Side-chain substitutions in a nanobody against ribonuclease VapC

The target was ribonuclease VapC: MPAIDTNVLVRYLIADDRKQFETAKQFIEEAITNEALFIPVSVSVELEWVLRSLYEVKKAMIITTFNRLLEAREIEFQEESAIEIALSLYADNNADFADCLHIASAQTQGRVPLVTLDRKASRIEGAKLLV

The starting nanobody, numbered sequentially along its chain, was: EVQLVESGGGVVQPGRSLRLSCAASGFEYGFSSMHWVRQAPGKGLEWIGNINLTDMTDYNPSLKSLVTISRDDSTNTLYLQMNSLRAEDTAIYYCAREGDYTVELGYWGKGTLVTVSS

Predicted starting complex, target first:
């Protein structure tokens, strides 16, 4: 089961370079057909940042894109439960996706509260503002 | 099995709008870029546009102001909105998907006929 780097995912999802898109499409579809494809949790964090910051993809579409990937049975996310919780927190709050994932990871590991200096993140259940 | 079924074609007066639908099944929705293509009588295929996996669209520059492509994942349906239709927009309209392991279009619907006539 191969793992995938952010730049391969981005070429596939955005398709802004025809040759790189073709290369990524061939790899991803072959991997999914033959076995499964693994997304490291660090790639998930980077993917959200790239979509938002470099491609200006709106928050709602970023959430939809992750949900499409999660629905594919041949794609395995590292910390999948934490990713699902993080997407729900991200949809409902003003905190960044990475902060939502930090809180979600703490929750799934039974390690709450997540201590933070970020006021937006601290409003989420499972986070605590450091004063 | 990949299946693409277009609907919404018919006779429409010039200047009117029309929305075509494409019901899609038999593949992973999150991994497919979807396209619209048309063929006027006696002409070759003309690519209209596509919608990528993040719902970003790209259009044939000659049609960009006249068409909008959208997708509804909850119904697995692709849409083509066409505005200000002219007689030259008379064509069979196809939805299409890229073939396996390639960027070439390999799965096609049977098409829906749009006739723009007074």
């Amino acid at each position: 089961m191969p793992a995938i780097d952010t730049n391969v995912l981005v070429r596939y999802l955005i398709a802004d370079d025809r040759k790189q898109f073709e290369t990524a499409k061939q790899f991803i579809e072959e991997a999914i057909t033959n076995e499964a494809l693994f997304i490291p949790v660090s790639v998930s964090v980077e993917l959200e940042w790239v979509l938002r910051s470099l491609y200006e993809v709106k928050k709602a579409m970023i959430i939809t894109t992750f949900n499409r990937l999660l629905e594919a049975r041949e794609i395995e996310f590292q910390e999948e439960s934490a990713i699902e919780i993080a997407l729900s927190l991200y949809a409902d709050n003003n905190a960044d996706f990475a902060d939502c994932l930090h809180i979600a990871s703490a929750q799934t590991q039974g390690r709450v509260p997540l201590v933070t200096l970020d006021r937006k993140a601290s409003r989420i259940e499972g986070a605590k503002l450091l004063v | 099995e990949v299946q693409l079924v277009e609907s919404g074609g018919g006779v429409v007066q010039p200047g009117r709008s029309l929305r075509l639908s494409c019901a899609a099944s038999g593949f992973e929705y999150g991994f497919s870029s979807m396209h619209w293509v048309r063929q006027a009588p006696g002409k070759g295929l003309e690519w209209i546009g596509n919608i990528n996996l993040t719902d970003m669209t790209d259009y044939n520059p000659s049609l960009k102001s006249l068409v909008t492509i959208s997708r509804d994942d909850s119904t697995n349906t692709l849409y083509l909105q066409m505005n200000s239709l002219r007689a030259e927009d008379t064509a069979i309209y196809y939805c299409a998907r890229e073939g396996d392991y390639t960027v070439e279009l390999g799965y096609w619907g049977k098409g829906t006929l749009v006739t723009v006539s007074s």

All structures and binding outcomes here were computed by a prediction model, and none was measured in an experiment.

The first design made the substitution F31→L in the nanobody's CDR1, where phenylalanine lay against target residues Y12, I32, L69, A72 and I75. Predicted affinity increased, and this design became the reference, the best so far and the base for further changes. Leucine still touched L69 and A72 and kept a backbone hydrogen bond to Y12, while the backbone of nanobody G99 gained one to target K25. The smaller side chain may have let the nanobody settle better.

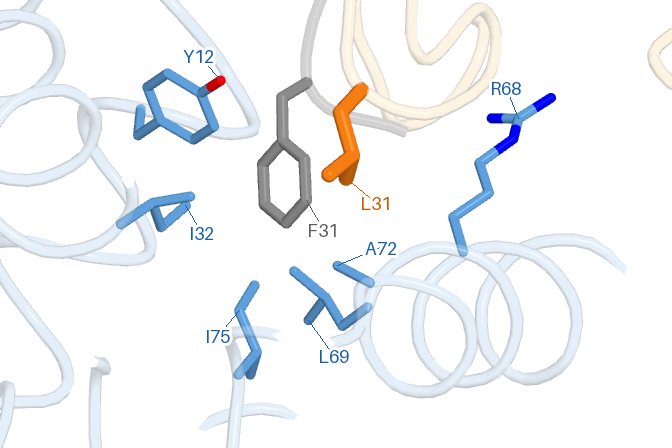
F31→L among target Y12, I32, L69, A72 and I75, with the old side chain in gray, the new one in orange and target residues in blue. The close-ups each come from a single predicted structure, whose polar contacts are dashed; the discussion ignores those that don't recur across predictions.

In CDR2, T54→S removed a methyl group from a threonine that touched target L13 and I14. The design was predicted to bind more weakly. Serine formed a hydrogen bond to target T65 but gave up both nonpolar contacts, which suggests that the packing was worth more.

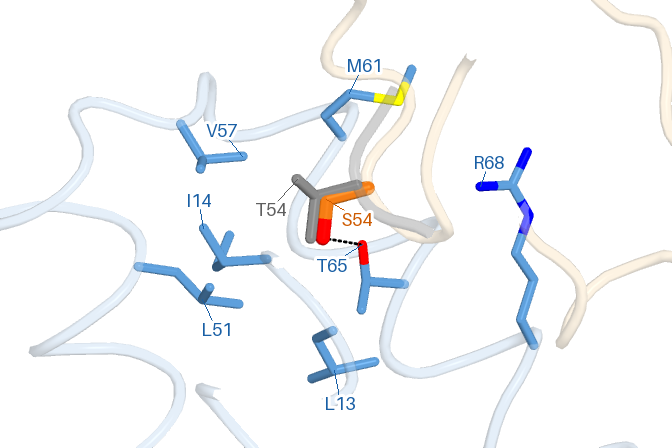
T54→S near target L13, I14 and T65.

The next design combined D100→R, T102→Y and V103→G in CDR3. The aspartate and threonine only grazed the target, whereas the valine rested on its R18, F21 and E22. Predicted binding was far weaker, and the nanobody could not be placed reliably. Losing the valine's packing is a plausible cause, but the three effects cannot be separated.

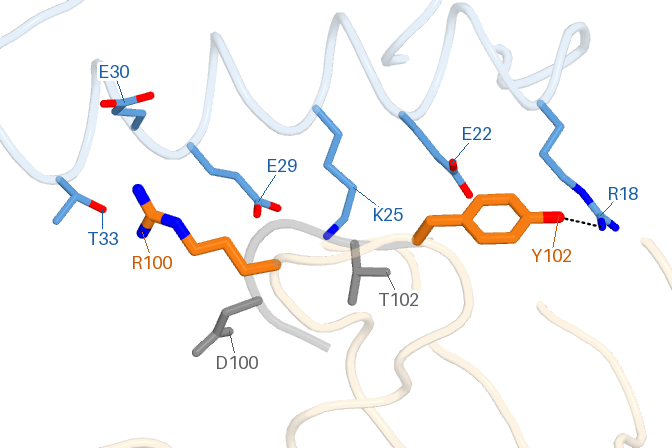
D100→R and T102→Y with target E22, K25 and E29.

S33→M replaced a CDR1 serine that had no consistent contact with the target. This design scored far above the reference and took its place. Methionine reached target A15 and F21, probably covering a hydrophobic patch that serine was too short and polar to use.

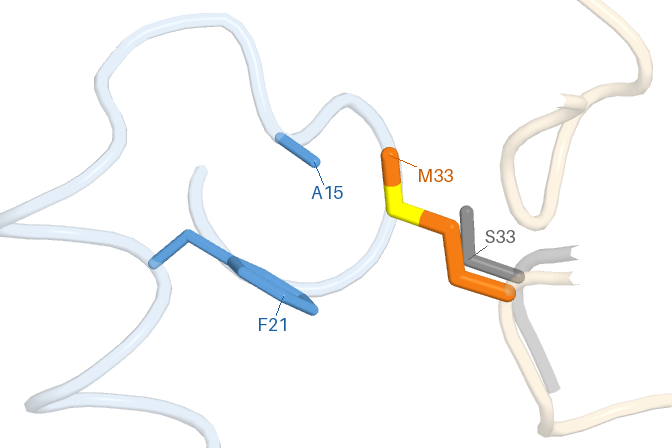
S33→M beside target A15 and F21.

N52→M changed a CDR2 asparagine that lay against target I14 and hydrogen-bonded to its backbone. Predicted affinity decreased. Methionine preserved the packing but not the hydrogen bond, and a backbone bond between nanobody L53 and target L13 also disappeared. Asparagine's amide may help hold the two backbones together.

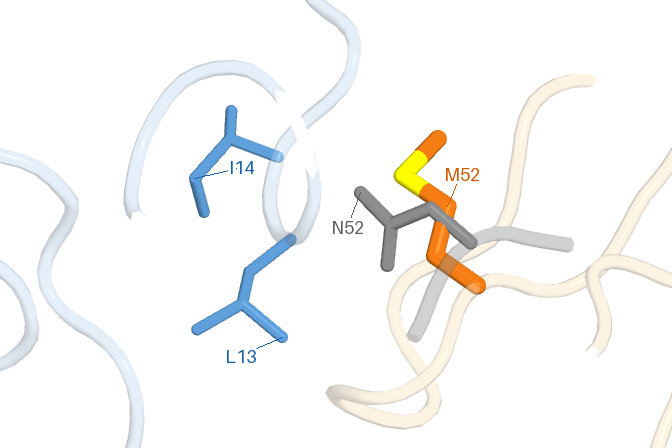
N52→M beside target L13 and I14.

D55→E lengthened a CDR2 aspartate that touched target M61 and formed a salt bridge with target R68. The design ranked far lower. Glutamate kept both interactions, but nanobody M33, N52 and L53 lost packing against target A15, I14 and Y12, respectively. Fitting a longer side chain into the same salt bridge may have displaced its neighbors.

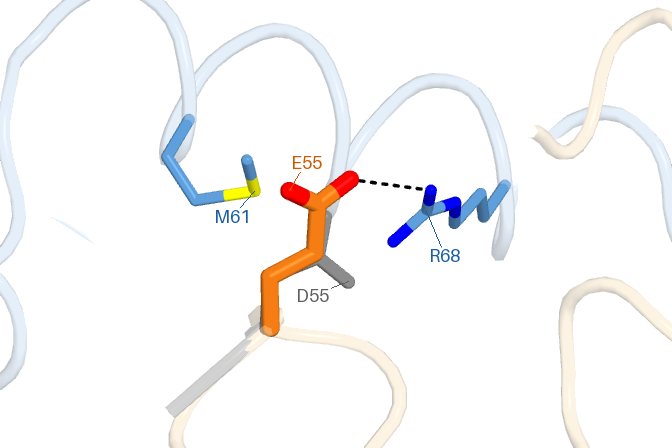
D55→E with target M61 and R68.

In CDR3, E104→D shortened a glutamate that formed a salt bridge with target R18. Predicted binding was essentially unchanged, so the reference stayed. Aspartate hardly reached R18, suggesting that this bridge contributed little, although a new backbone hydrogen bond from nanobody T102 to target K25 may have compensated.

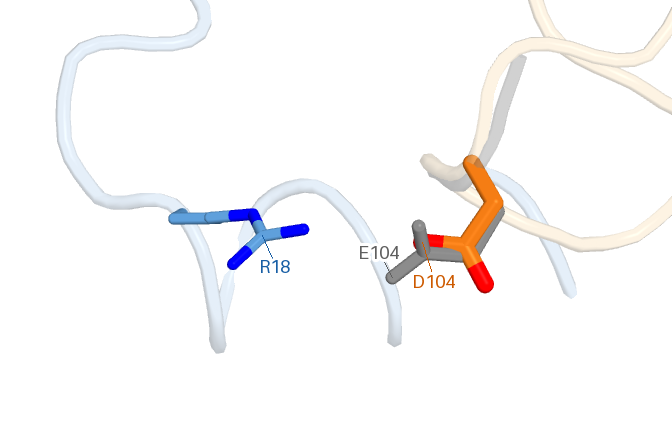
E104→D near target R18.

M33→R, L53→W and E98→D were then made together. On the target, the methionine had contacted A15 and F21, the leucine Y12 and L13, and the glutamate F21 and K25. Predicted affinity decreased sharply, leaving no dependable model of the complex. Charge on a hydrophobic patch, extra bulk in CDR2 or shorter reach in CDR3 could each have been responsible.

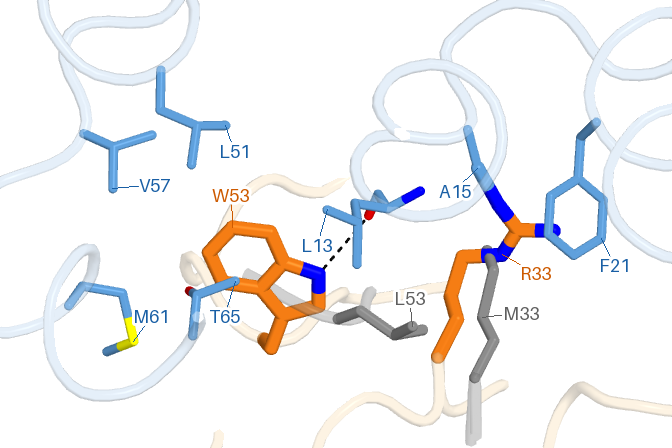
M33→R and L53→W with target L13, A15, F21 and M61.

T102→S trimmed a CDR3 threonine that only brushed target E22 and K25. The design scored about level with the reference and was not kept. The serine's backbone formed a hydrogen bond to K25, but the missing methyl group apparently mattered little.

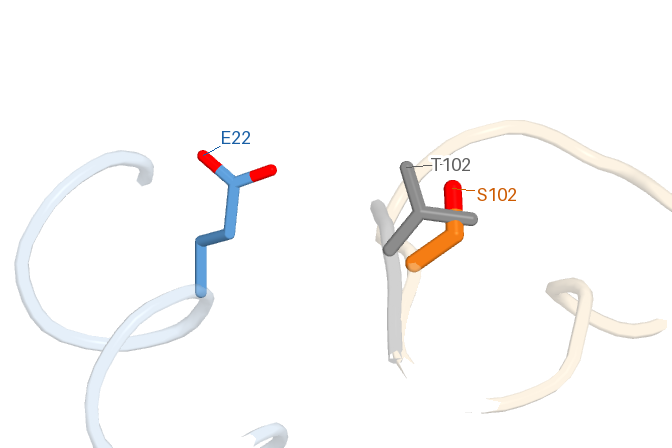
T102→S near target E22.

Next door, Y101→H replaced a tyrosine that lay along target Q26, E29 and E30 and hydrogen-bonded to target T33. Predicted affinity held about steady, and tyrosine stayed. Histidine packed only against E29 and lost the bond to T33, yet its backbone kept the hydrogen bonds to Q26 and E29. The tyrosine ring's additional contacts seemed dispensable.

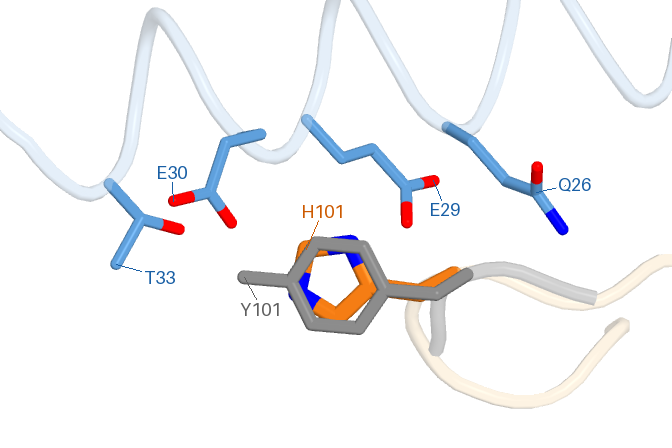
Y101→H along target Q26, E29, E30 and T33.

E98→F put an aromatic ring in place of the CDR3 glutamate that sat against target F21 and K25. This design was predicted to bind far more weakly. Its position on the target was too uncertain for contacts to explain why, though the ring may have been too bulky, or the negative charge near K25 may have been useful.

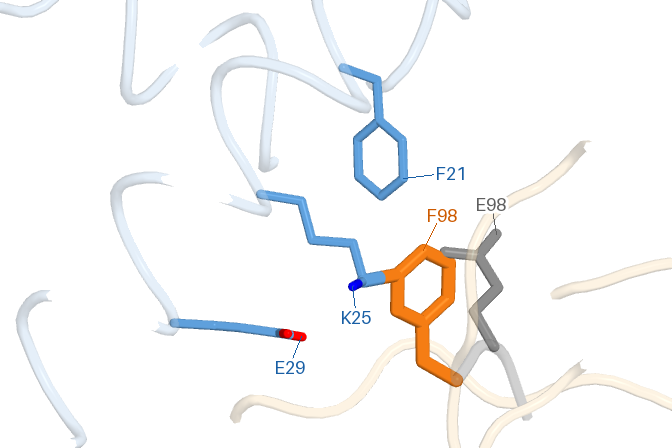
E98→F with target F21, K25 and E29.

T54→F returned to the CDR2 threonine beside target L13 and I14. The design scored far below the reference. Phenylalanine touched both residues and also reached target L51, V57, M61 and T65, but nanobody L31 lost its hydrogen bond to target Y12, and nanobody M33 and N52 lost their packing against target F21 and I14. The large ring probably made its own contacts by pushing other parts of the interface apart.

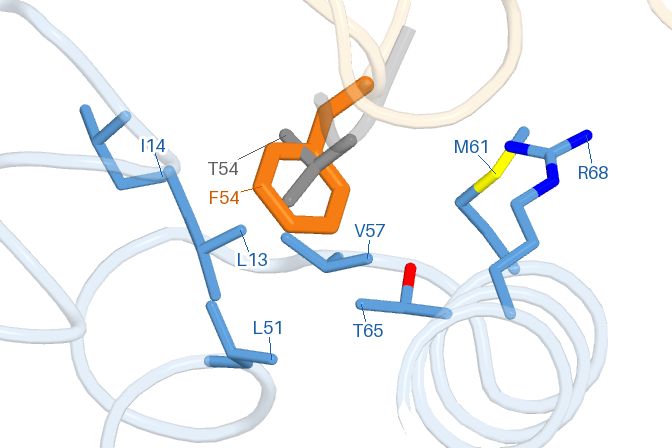
T54→F among target L13, I14, L51, V57, M61 and T65.

Another design combined Y29→F, T54→V and Y101→R. Nanobody Y29, in CDR1, had no lasting target contact, T54 touched target L13 and I14, and Y101 met the target helix from Q26 to T33. Predicted binding was stronger, and all three substitutions entered the reference.

F29 still made no stable contact, while V54 packed against target I14 and T65. R101 kept the hydrogen bond to target T33 and added a salt bridge with target E30, although nanobody E104 lost its bridge to target R18. The new charge pair may have helped, as may valine, a nonpolar match for threonine's shape, but neither was tested alone.

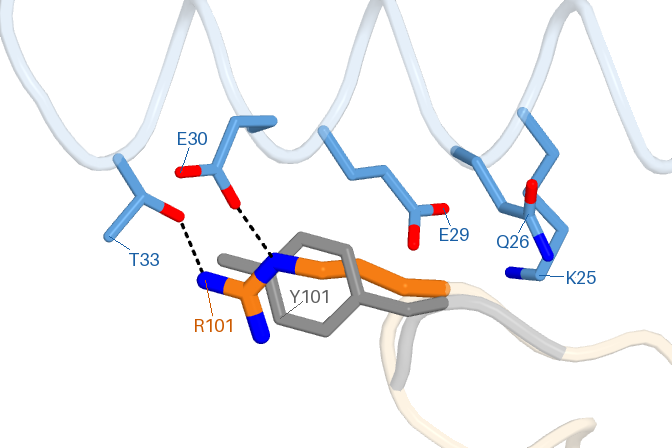
Y101→R along target Q26, E29, E30 and T33.

N52→S shortened the CDR2 asparagine that bonded to the backbone of target I14. The design ranked lower than the new reference. Serine bonded to the backbone of target L13 instead and no longer touched I14, while nanobody R101 lost its salt bridge. A polar group alone was apparently not enough without asparagine's reach.

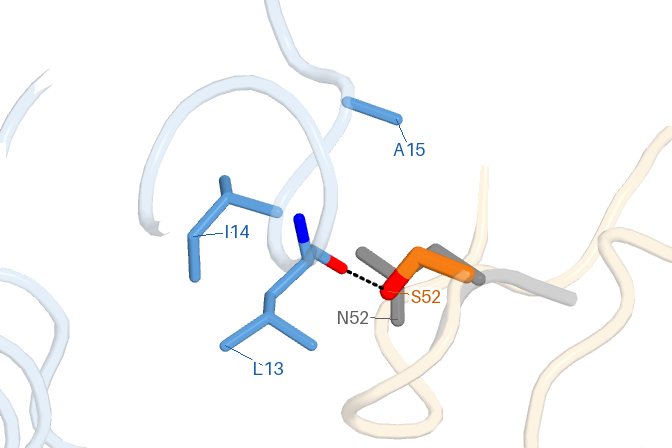
N52→S beside target L13, I14 and A15.

In CDR1, E28→D altered a glutamate in only marginal contact with target A72. Predicted affinity hardly moved, and the reference stood. Aspartate's contact was just as faint, so side-chain length probably mattered little at this edge of the interface.

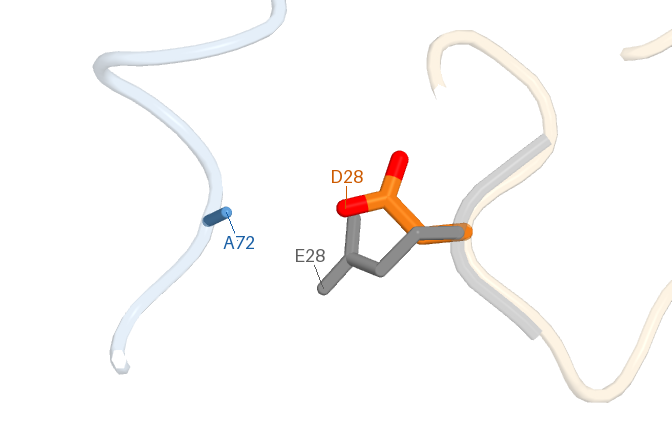
E28→D near target A72.

L53→F enlarged a CDR2 leucine that nestled against target Y12 and L13 and made backbone hydrogen bonds to target L13 and R68. Predicted binding was weaker. Phenylalanine retained all of these interactions, and nanobody R101 shifted its packing from target Q26 to E29. The contacts offer no clear explanation.

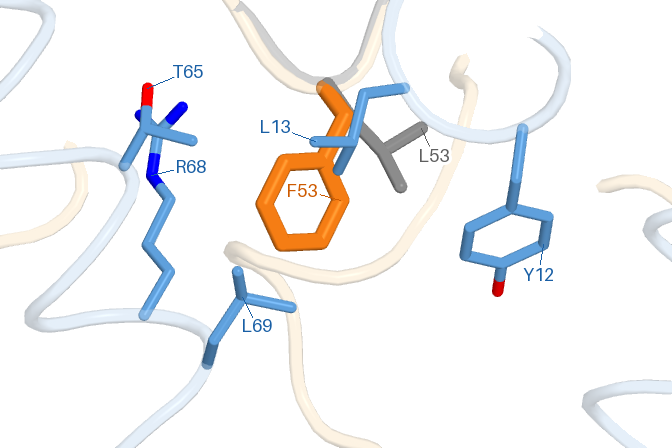
L53→F with target Y12, L13 and R68.

N52→R placed a long, charged side chain where asparagine had packed against target I14 and bonded to its backbone. Predicted affinity decreased steeply. Arginine kept that hydrogen bond and packed against target A15 instead, but the backbone bonds from nanobody L53 to target L13 and from nanobody G99 to target K25 were lost. Its length likely disturbed the close fit of the loops.

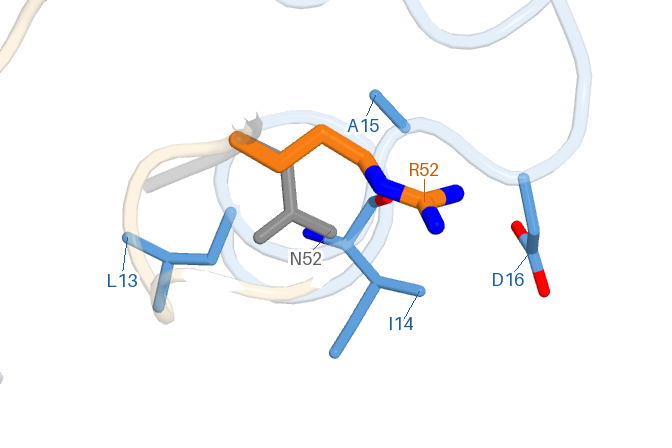
N52→R beside target L13, I14, A15 and D16.

The best design overall carried Y29→F, F31→L, S33→M, T54→V and Y101→R. It had a confidently modeled interface and was predicted to bind far more tightly than the starting nanobody.

Its sequence was: EVQLVESGGGVVQPGRSLRLSCAASGFEFGLSMMHWVRQAPGKGLEWIGNINLVDMTDYNPSLKSLVTISRDDSTNTLYLQMNSLRAEDTAIYYCAREGDRTVELGYWGKGTLVTVSS

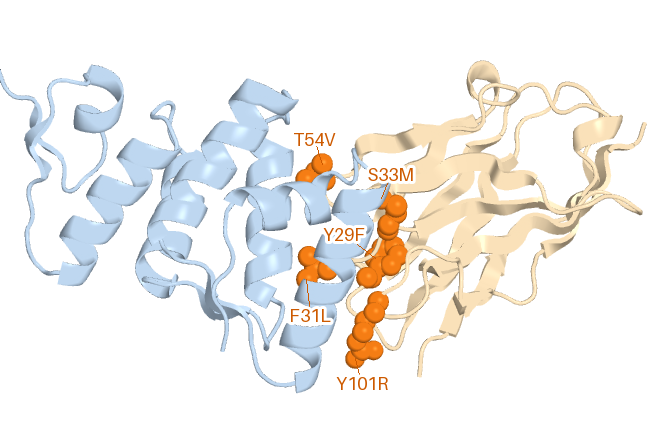
The final complex, with the target in pale blue, the nanobody in pale orange and the side chains that differ from the start as orange spheres.

Against this face of VapC, the predictions favored moderately sized hydrophobic side chains on the nanobody: L31 against target R68 and L69, M33 reaching target F21, and L53 against target Y12 and L13. Position 54 suited a small branched residue, threonine or valine, beside target I14. Among the polar residues tried, they preferred nanobody N52 for bonding to the I14 backbone and the short D55 for pairing with target R68, which also formed a salt bridge with framework D73.

In CDR3, the favored design had R101 paired with target E30 and retained E98 and V103, though the evidence for R101 and V103 came only from combined substitutions. Nanobody positions 28, 102 and 104 tolerated conservative changes. The predictions argued against phenylalanine at 31, 53, 54 or 98, serine at 52 or 54, and longer side chains at 52 or 55. Above all, they favored side chains that fit their own site while leaving neighboring packing and backbone hydrogen bonds in place.